How does a small protein hold on to a surface that is oily in some places and charged in others? Aromatic rings and aliphatic side chains favor being covered, while the acids and bases beside them give up water reluctantly unless they receive a partner. That is the problem posed by our target, an acetyltransferase (GNAT) family protein from Eubacteriales. Every structure and every effect on binding described here comes from computation, and none from measurement.

Target sequence: MHGKEIIEKTLRIDSYDAIFEFDRLCFPTDYWNESDWKDLLKDDRATYYCLMDGSKIIGSIFTYNWAGSGKHNYLKIMNVAVHPDYRQTGLGHKLMDYAYKEYKESGLDKICAETRASNTAMQGLFEKCGYQINKIEEGYYTNPNEAGFKYVLEQSNF

Starting minibinder, 63 residues long: PILDEDSLELLSTVARRGSGNIEAEFDEHLNDRVDESNLGGYSEEEIEEDKEEARERFRELNA

Computed backbone of the complex, before any changes:
Amino acid sequence: MHGKEIIEKTLRIDSYDAIFEFDRLCFPTDYWNESDWKDLLKDDRATYYCLMDGSKIIGSIFTYNWAGSGKHNYLKIMNVAVHPDYRQTGLGHKLMDYAYKEYKESGLDKICAETRASNTAMQGLFEKCGYQINKIEEGYYTNPNEAGFKYVLEQSNF
Amino acid sequence: PILDEDSLELLSTVARRGSGNIEAEFDEHLNDRVDESNLGGYSEEEIEEDKEEARERFRELNA
Repeated sequence: MHGKEIIEKTLRIDSYDAIFEFDRLCFPTDYWNESDWKDLLKDDRATYYCLMDGSKIIGSIFTYNWAGSGKHNYLKIMNVAVHPDYRQTGLGHKLMDYAYKEYKESGLDKICAETRASNTAMQGLFEKCGYQINKIEEGYYTNPNEAGFKYVLEQSNF
Repeated sequence: PILDEDSLELLSTVARRGSGNIEAEFDEHLNDRVDESNLGGYSEEEIEEDKEEARERFRELNA
């Protein structure tokens, strides 16, 4: 199906060009550049999970762990990407499972994510994974302007 | 403040995603992080003051 070895979180410095190229491939108009990826992954609250086909990244999920005072106690999904040639093969759900495992193991109160109103594929993935809409915020995104669908998963959902 | 310096730097980097309005992208992530549903015990005034301080720091970091 996907015969790929599972990749744990990575902070490999020599991998930033591959991460950048994959981000740009998946999001050609809305990506972080390579130096941004280096800065993002230096932070020990940030984790990049990826699935590999040989040396090629075919899927990734990037999380940010806000474990702090009781007011800042959630996991944020910052980015989910699946290589265009591997879509509709179940990789999205598999990537979401890594975020769920991190959330459960960290003891955080909830996991948060958001997507554009136009991104019905990502909305469907969140809902299939048990996330519920917390808020629809008009004008949340720019370029183009559109609503943001904000999703939450809490422990009580399971 | 709601955000320490490491968190502000992280959010500033997060906001640089894409070719869009960088300040608007920062506000989007800042608002999500400090949205009242994610923070208890702060007044709307305190939240807005901290957001404006974060915006000033963001502009300094990206000047």

In the starting model, the binder's first helix and the loop after it lie against target residues that include W32, D36, L40 and Y64. Its second helix reaches the target's W66, Y74, K76 and Y140. Each round makes one mutation in the incumbent, the best design so far, and is judged against it.

## Round 1: R33→E

Q: What happens when we reverse a charge in the binder's second helix?

A: Predicted stability is essentially unchanged, so the incumbent stays. Arginine rests against the target's W66 and Y74. Glutamate still leans on W66, hydrogen-bonds to both residues and forms a salt bridge with target K76, while binder E36 gains contacts with target Y74 and K110. The new polar interactions may only repay the cost of shedding water.

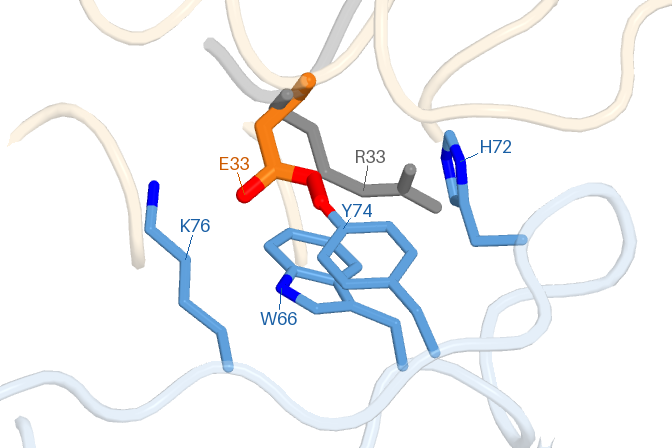
R33→E is shown with the old side chain in gray, the new one in orange, and target W66, H72, Y74 and K76 in blue. Each close-up shows one of several predicted models, with close polar atoms joined by dashes; the description keeps to bonds found in a majority of the models.

## Round 2: L3→K

Q: How does lysine fare in place of leucine in the binder's opening loop?

A: It is predicted to destabilize the complex greatly. L3 has no consistent target partner, yet the lysine variant cannot be placed reliably on the target. The contacts do not explain this result.

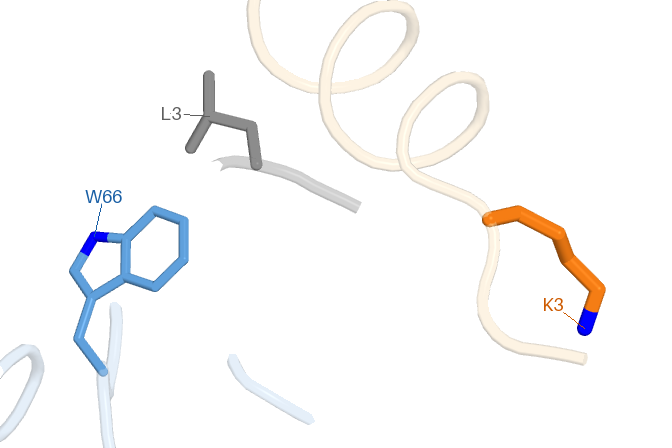
L3→K is overlaid on the earlier pose, beside target W66.

## Round 3: D4→Y

Q: One position along, what does exchanging an acid for an aromatic ring do?

A: A large loss of stability is predicted. D4 makes no regular contact with the target at this stage, and the tyrosine variant has no dependable pose. Losing a negative charge near target R45 could matter, but that is conjecture.

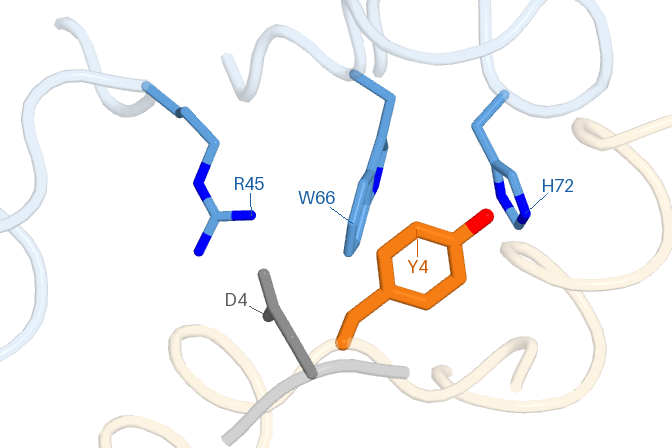
D4→Y is superimposed on the earlier pose, with target R45, W66 and H72.

## Round 4: L3→Q

Q: And if position 3 receives glutamine, which is polar but uncharged?

A: This is predicted to destabilize the complex, though less than lysine does. Again there is no steady contact to lose and no trustworthy new pose to inspect. Both polar replacements fall behind leucine, which suggests that this position prefers a nonpolar side chain.

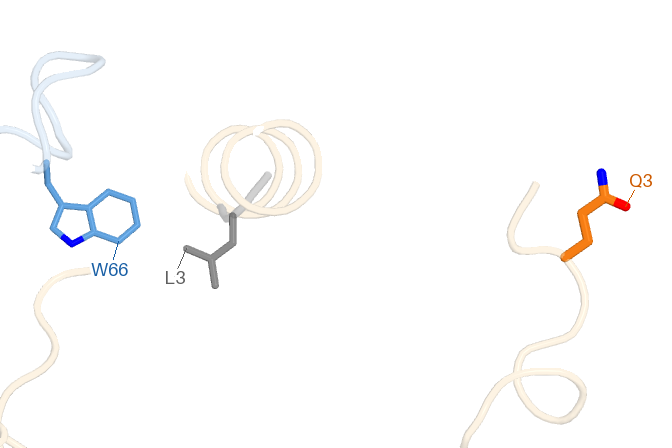
L3→Q appears on the earlier pose, next to target W66.

## Round 5: R17→Y

Q: What follows when tyrosine replaces arginine in the loop after the first helix?

A: The modelled complex is strongly destabilized. R17 forms a salt bridge with target D23, hydrogen-bonds to the backbone of D30 and lies against D30, Y31 and W32. Tyrosine offers a flat surface but no positive charge for this acidic patch, which may be why the variant's placement is uncertain.

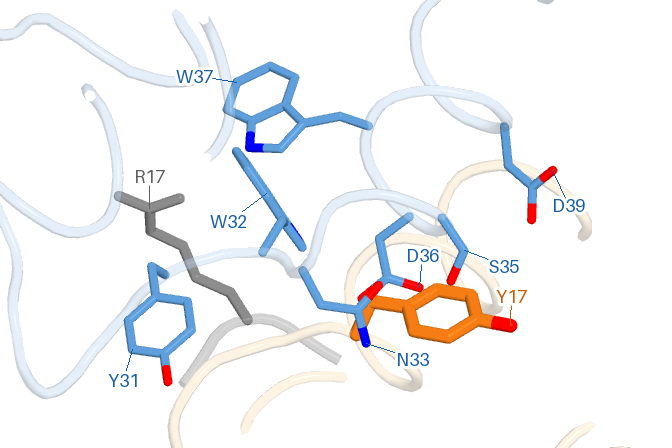
R17→Y is laid over the earlier pose, among target residues including Y31, W32 and D36.

## Round 6: L10→G

Q: Suppose we remove a side chain from the first helix altogether?

A: Predicted stability falls steeply. L10 covers the target's L40 and Y64, and with glycine the model finds no convincing arrangement. Glycine presumably leaves that hydrophobic surface bare, and its flexible backbone may also loosen the helix.

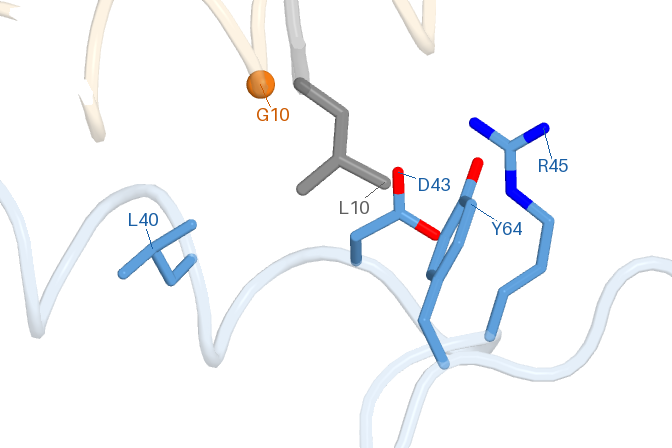
L10→G is set on the earlier pose, with target L40, D43, R45 and Y64.

## Round 7: R33→D

Q: How does the shorter acid, aspartate, do at position 33?

A: It is predicted to destabilize the complex. Arginine's packing against target W66 and Y74 gives way to an uncertain pose. Since glutamate is tolerated, charge alone is an unlikely cause. Aspartate has less carbon to lay against a ring, and it is generally a poorer helix former.

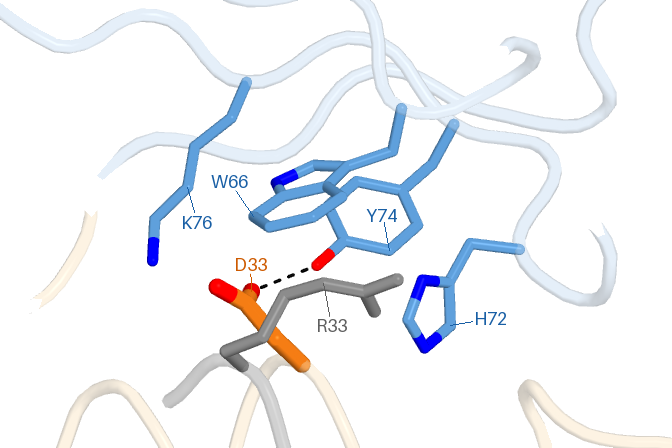
R33→D is drawn with target W66, H72, Y74 and K76.

## Round 8: L39→Q

Q: Does it matter if a leucine in the loop beyond the second helix becomes glutamine?

A: The computed stability is about the same, and the incumbent keeps its leucine. Neither side chain holds a lasting contact with the target, which fits a neutral result. Notice, though, that the same exchange is costly at position 3, so a lack of contacts does not guarantee freedom to mutate.

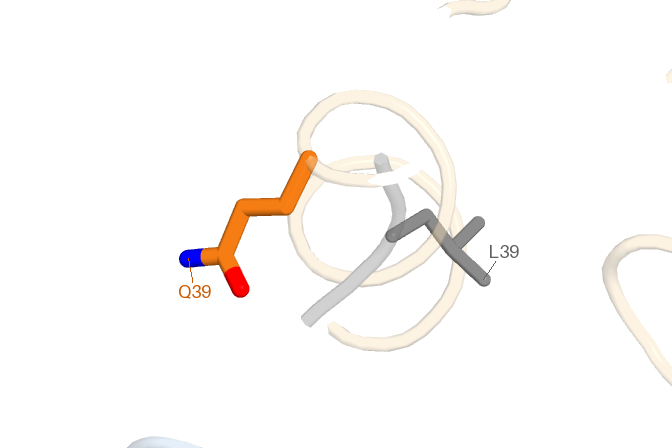
L39→Q is shown with the old binder laid onto the new pose and no target residue near enough to draw.

## Round 9: S7→Y

Q: Early in the first helix, what comes of trading serine for tyrosine?

A: The prediction is a less stable complex. S7 hydrogen-bonds to target R45 and sits against W66, whereas the tyrosine variant has no well-defined placement. Both residues carry a hydroxyl, but tyrosine holds it much farther out on a rigid ring that may not fit here.

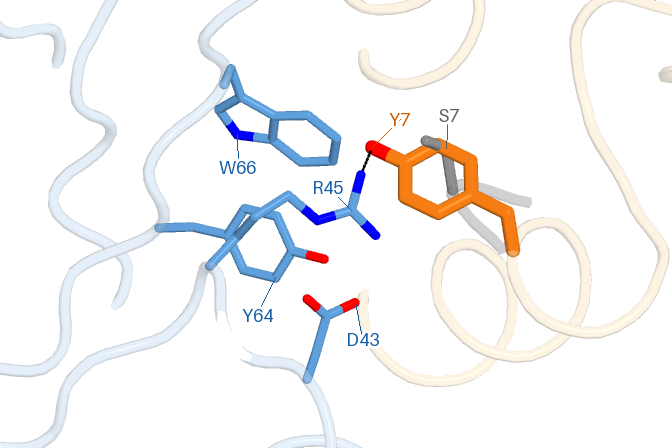
S7→Y appears alongside target D43, R45, Y64 and W66.

## Round 10: R33→V

Q: What about a small, branched hydrocarbon at position 33?

A: Valine is predicted to stabilize the complex, and this variant becomes the incumbent. It keeps arginine's contact with target W66 and gives up Y74. The binder also shifts: its I2 makes a backbone hydrogen bond with target H72, and its D32 hydrogen-bonds to target Y140 while approaching the like-charged E137. The gain may come from compact nonpolar packing, from the new pose, or from both.

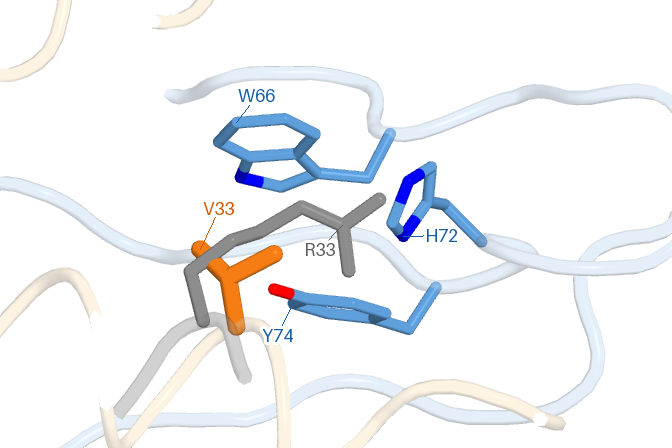
R33→V is pictured with target W66, H72 and Y74.

## Round 11: S7→K

Q: With V33 in place, how is a positive charge received at position 7?

A: Severe destabilization is predicted. Serine's contacts with target R45 and W66 are replaced by no arrangement we can trust. Repulsion is a plausible cause, because lysine brings its charge toward an arginine.

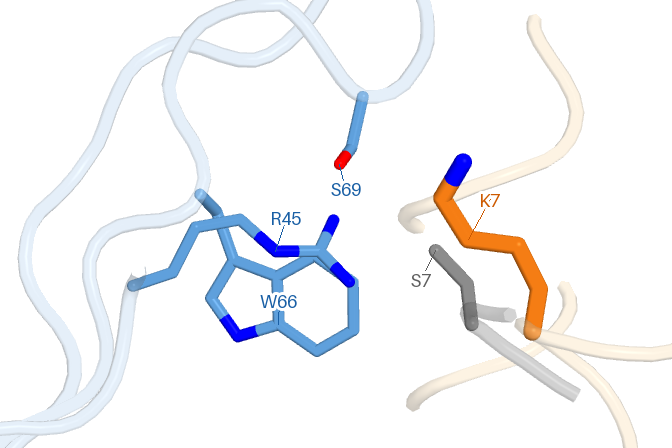
S7→K is seen with target R45, W66 and S69.

## Round 12: H29→I

Q: What is the effect of isoleucine in place of histidine in the second helix?

A: It destabilizes the predicted complex. H29 only grazes target Y140, and isoleucine finds no steady partner. Farther away, binder L10 gains contact with target L40, but binder I2 loses its hydrogen bond to H72, and binder R17 loses its links to D23 and the D30 backbone. The cost therefore seems to be indirect.

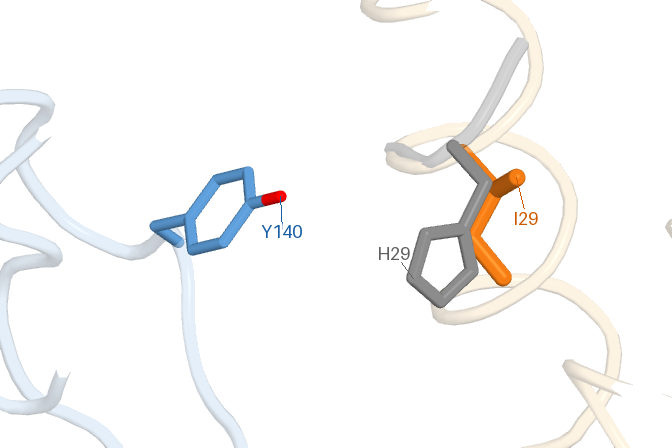
H29→I is displayed beside target Y140.

## Round 13: L10→K

Q: Lysine has a long carbon chain with a charged tip, so how does it compare with leucine at position 10?

A: The complex is predicted to be far less stable. In the incumbent, L10 rests on target Y64 and W66. Lysine instead lies against target D39 and D43, forming a salt bridge with D39. Binder D6 pairs with target R45 but nears the acidic D43, and binder I2 and S7 lose their contacts with H72 and W66, respectively. New salt bridges apparently cannot make up for the lost hydrophobic packing.

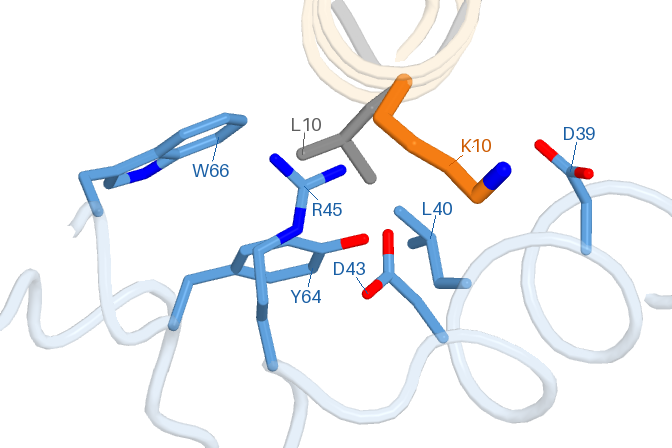
L10→K is shown among target D39, L40, D43, R45, Y64 and W66.

## Round 14: R16→M

Q: At the end of the first helix, what if arginine becomes methionine?

A: This is predicted to destabilize the complex sharply. R16 forms a salt bridge with target D36, and the methionine variant cannot be positioned with confidence. Methionine retains much of arginine's length, so the charged group is probably what matters.

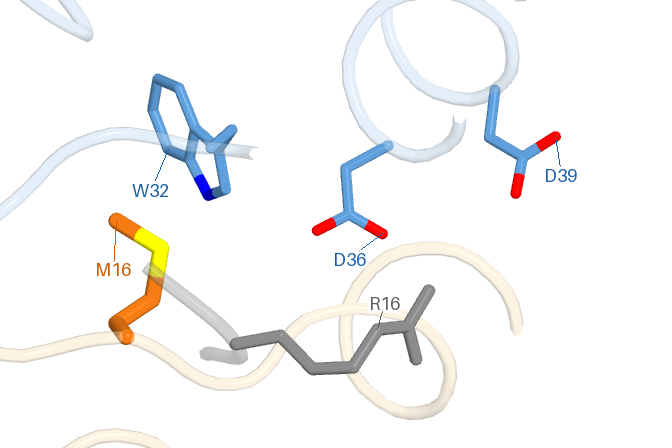
R16→M is overlaid on the earlier pose, with target W32, D36 and D39.

## Round 15: V33→S

Q: What happens if position 33 stays small but turns polar?

A: The model predicts a major loss of stability. Where valine presses on target W66, serine merely brushes W66, S69 and G70. The binder moves, and its E28 leaves target Y140 for a salt bridge with K150. Backbone hydrogen bonds from binder I2 to target H72 and from binder G18 to target Y31 disappear. Small size alone, then, seems insufficient to explain valine's advantage.

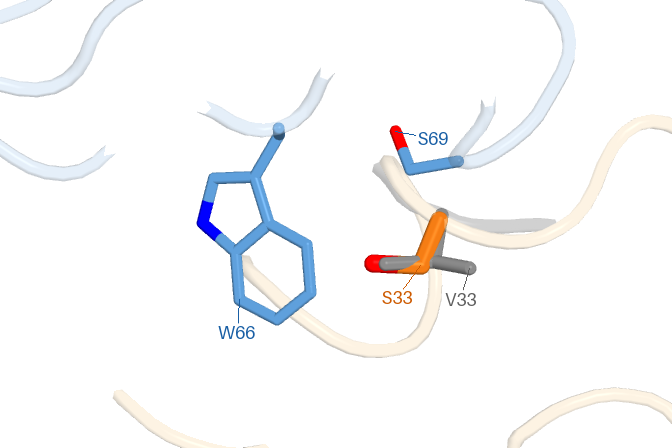
V33→S appears with target W66 and S69, the old binder laid onto the new pose.

## Round 16: L10→F

Q: How does position 10 respond to a larger, aromatic side chain?

A: The predicted complex is stabilized, so F10 joins V33 in the incumbent. Leucine touches target Y64 and W66, while phenylalanine reaches L40, D43, F62, Y64 and M78, probably filling this largely hydrophobic hollow more completely.

Elsewhere, binder D4 gains a salt bridge with target R45, and binder L39 settles against target K71. The improvement comes even though binder R17 loses its bonds to target D23 and the D30 backbone, and binder S37 loses its hydrogen bond to the K71 backbone.

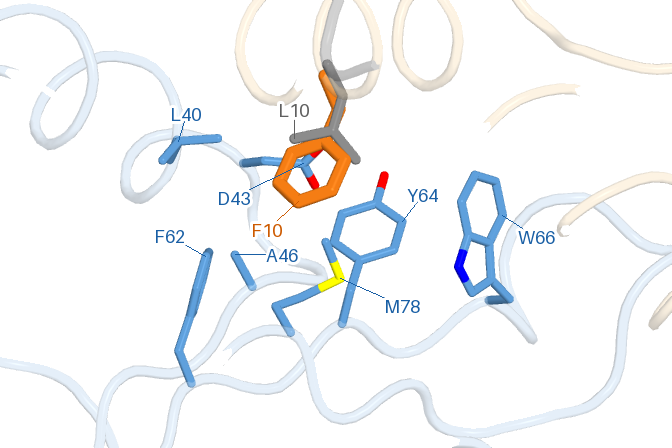
L10→F is drawn among target residues including L40, F62, Y64 and M78.

## Round 17: S7→E

Q: What does a negative charge do at position 7?

A: Glutamate is predicted to stabilize the complex and is carried forward. It preserves the contact with target W66, replaces serine's hydrogen bond to R45 with a salt bridge, and adds a hydrogen bond to target S69. Binder E36 also comes to rest on target K76. Complementing R45 would account for the whole series here, with glutamate ahead of serine, and serine ahead of bulky tyrosine and positive lysine.

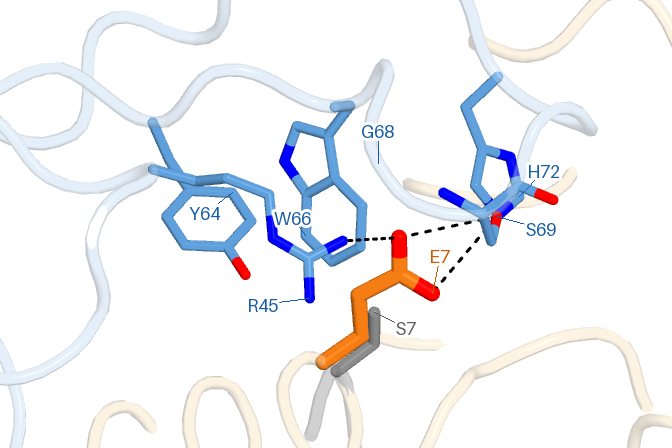
S7→E is pictured with target residues including R45, W66 and S69.

## Round 18: L11→E

Q: One helical turn farther on, what does glutamate do in place of leucine?

A: Here it is predicted to destabilize the complex heavily. L11 lies against target W66, and the variant yields no credible pose. The likely difficulty is that a carboxylate would have to give up water to face an aromatic ring, which offers it little in return.

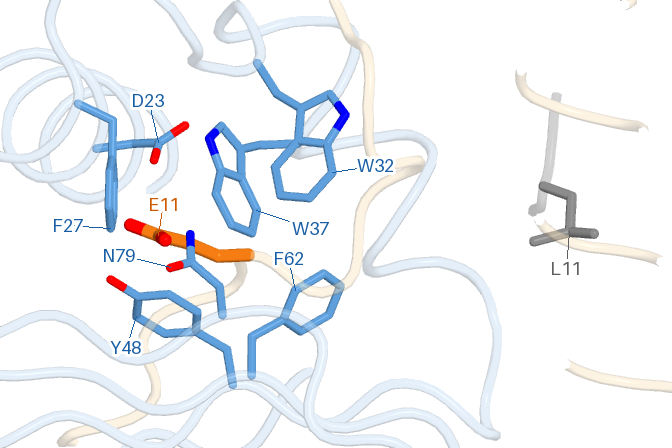
L11→E is superimposed on the earlier pose, with target residues including F27, W32, W37 and F62.

## Round 19: R17→L

Q: How does an aliphatic side chain fare at position 17?

A: The computed complex is much less stable, and arginine stays. In this incumbent, R17 lies along target D30, Y31 and W32 and forms a salt bridge with D30. With leucine, the binder's placement is unresolved. Neither leucine nor tyrosine substitutes well, which suggests that the site needs arginine's charge and reach.

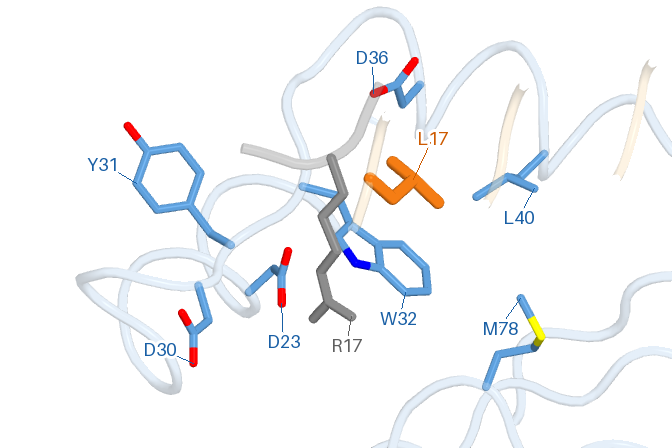
R17→L is seen with target residues including D23, D30, Y31 and W32.

## What this target wants

The best design of the series carries S7→E + L10→F + R33→V. Its complex is confidently modelled and predicted to be far more stable than that of the starting design.

Final sequence: PILDEDELEFLSTVARRGSGNIEAEFDEHLNDVVDESNLGGYSEEEIEEDKEEARERFRELNA

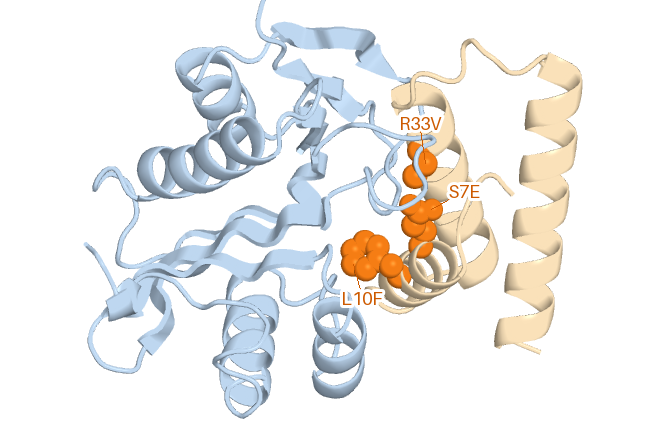
The whole final complex is shown with the target in pale blue, the binder in pale orange, and the side chains that differ from the start as orange spheres.

The predictions favor a hydrophobic center. Binder position 10 does best with phenylalanine against the target's L40, F62, Y64 and M78, while nonpolar side chains at binder positions 3, 11 and 33 gather on target W66. Binder T13 and V14 add packing and backbone hydrogen bonds to target W32, although no round tests them.

Around that center, the predictions favor matched charges: glutamate at binder position 7 for target R45, and arginines at 16 and 17 for the target's D36, D39 and D30. The binder's second-helix acids D32, D35 and E36 pair with target lysines, but they also lie near target glutamates, and their net value is untested.

The changes to avoid, on these predictions, are stripping or charging the hydrophobic side chain at 10, placing an acid at 11, using a short polar residue at 33, putting lysine or tyrosine at 7, and neutralizing either arginine. Binder L3, D4 and H29 are also best retained, even though their direct contacts explain little. Above all, the models favor keeping the target's hydrophobic surface covered, with salt bridges added around its edge.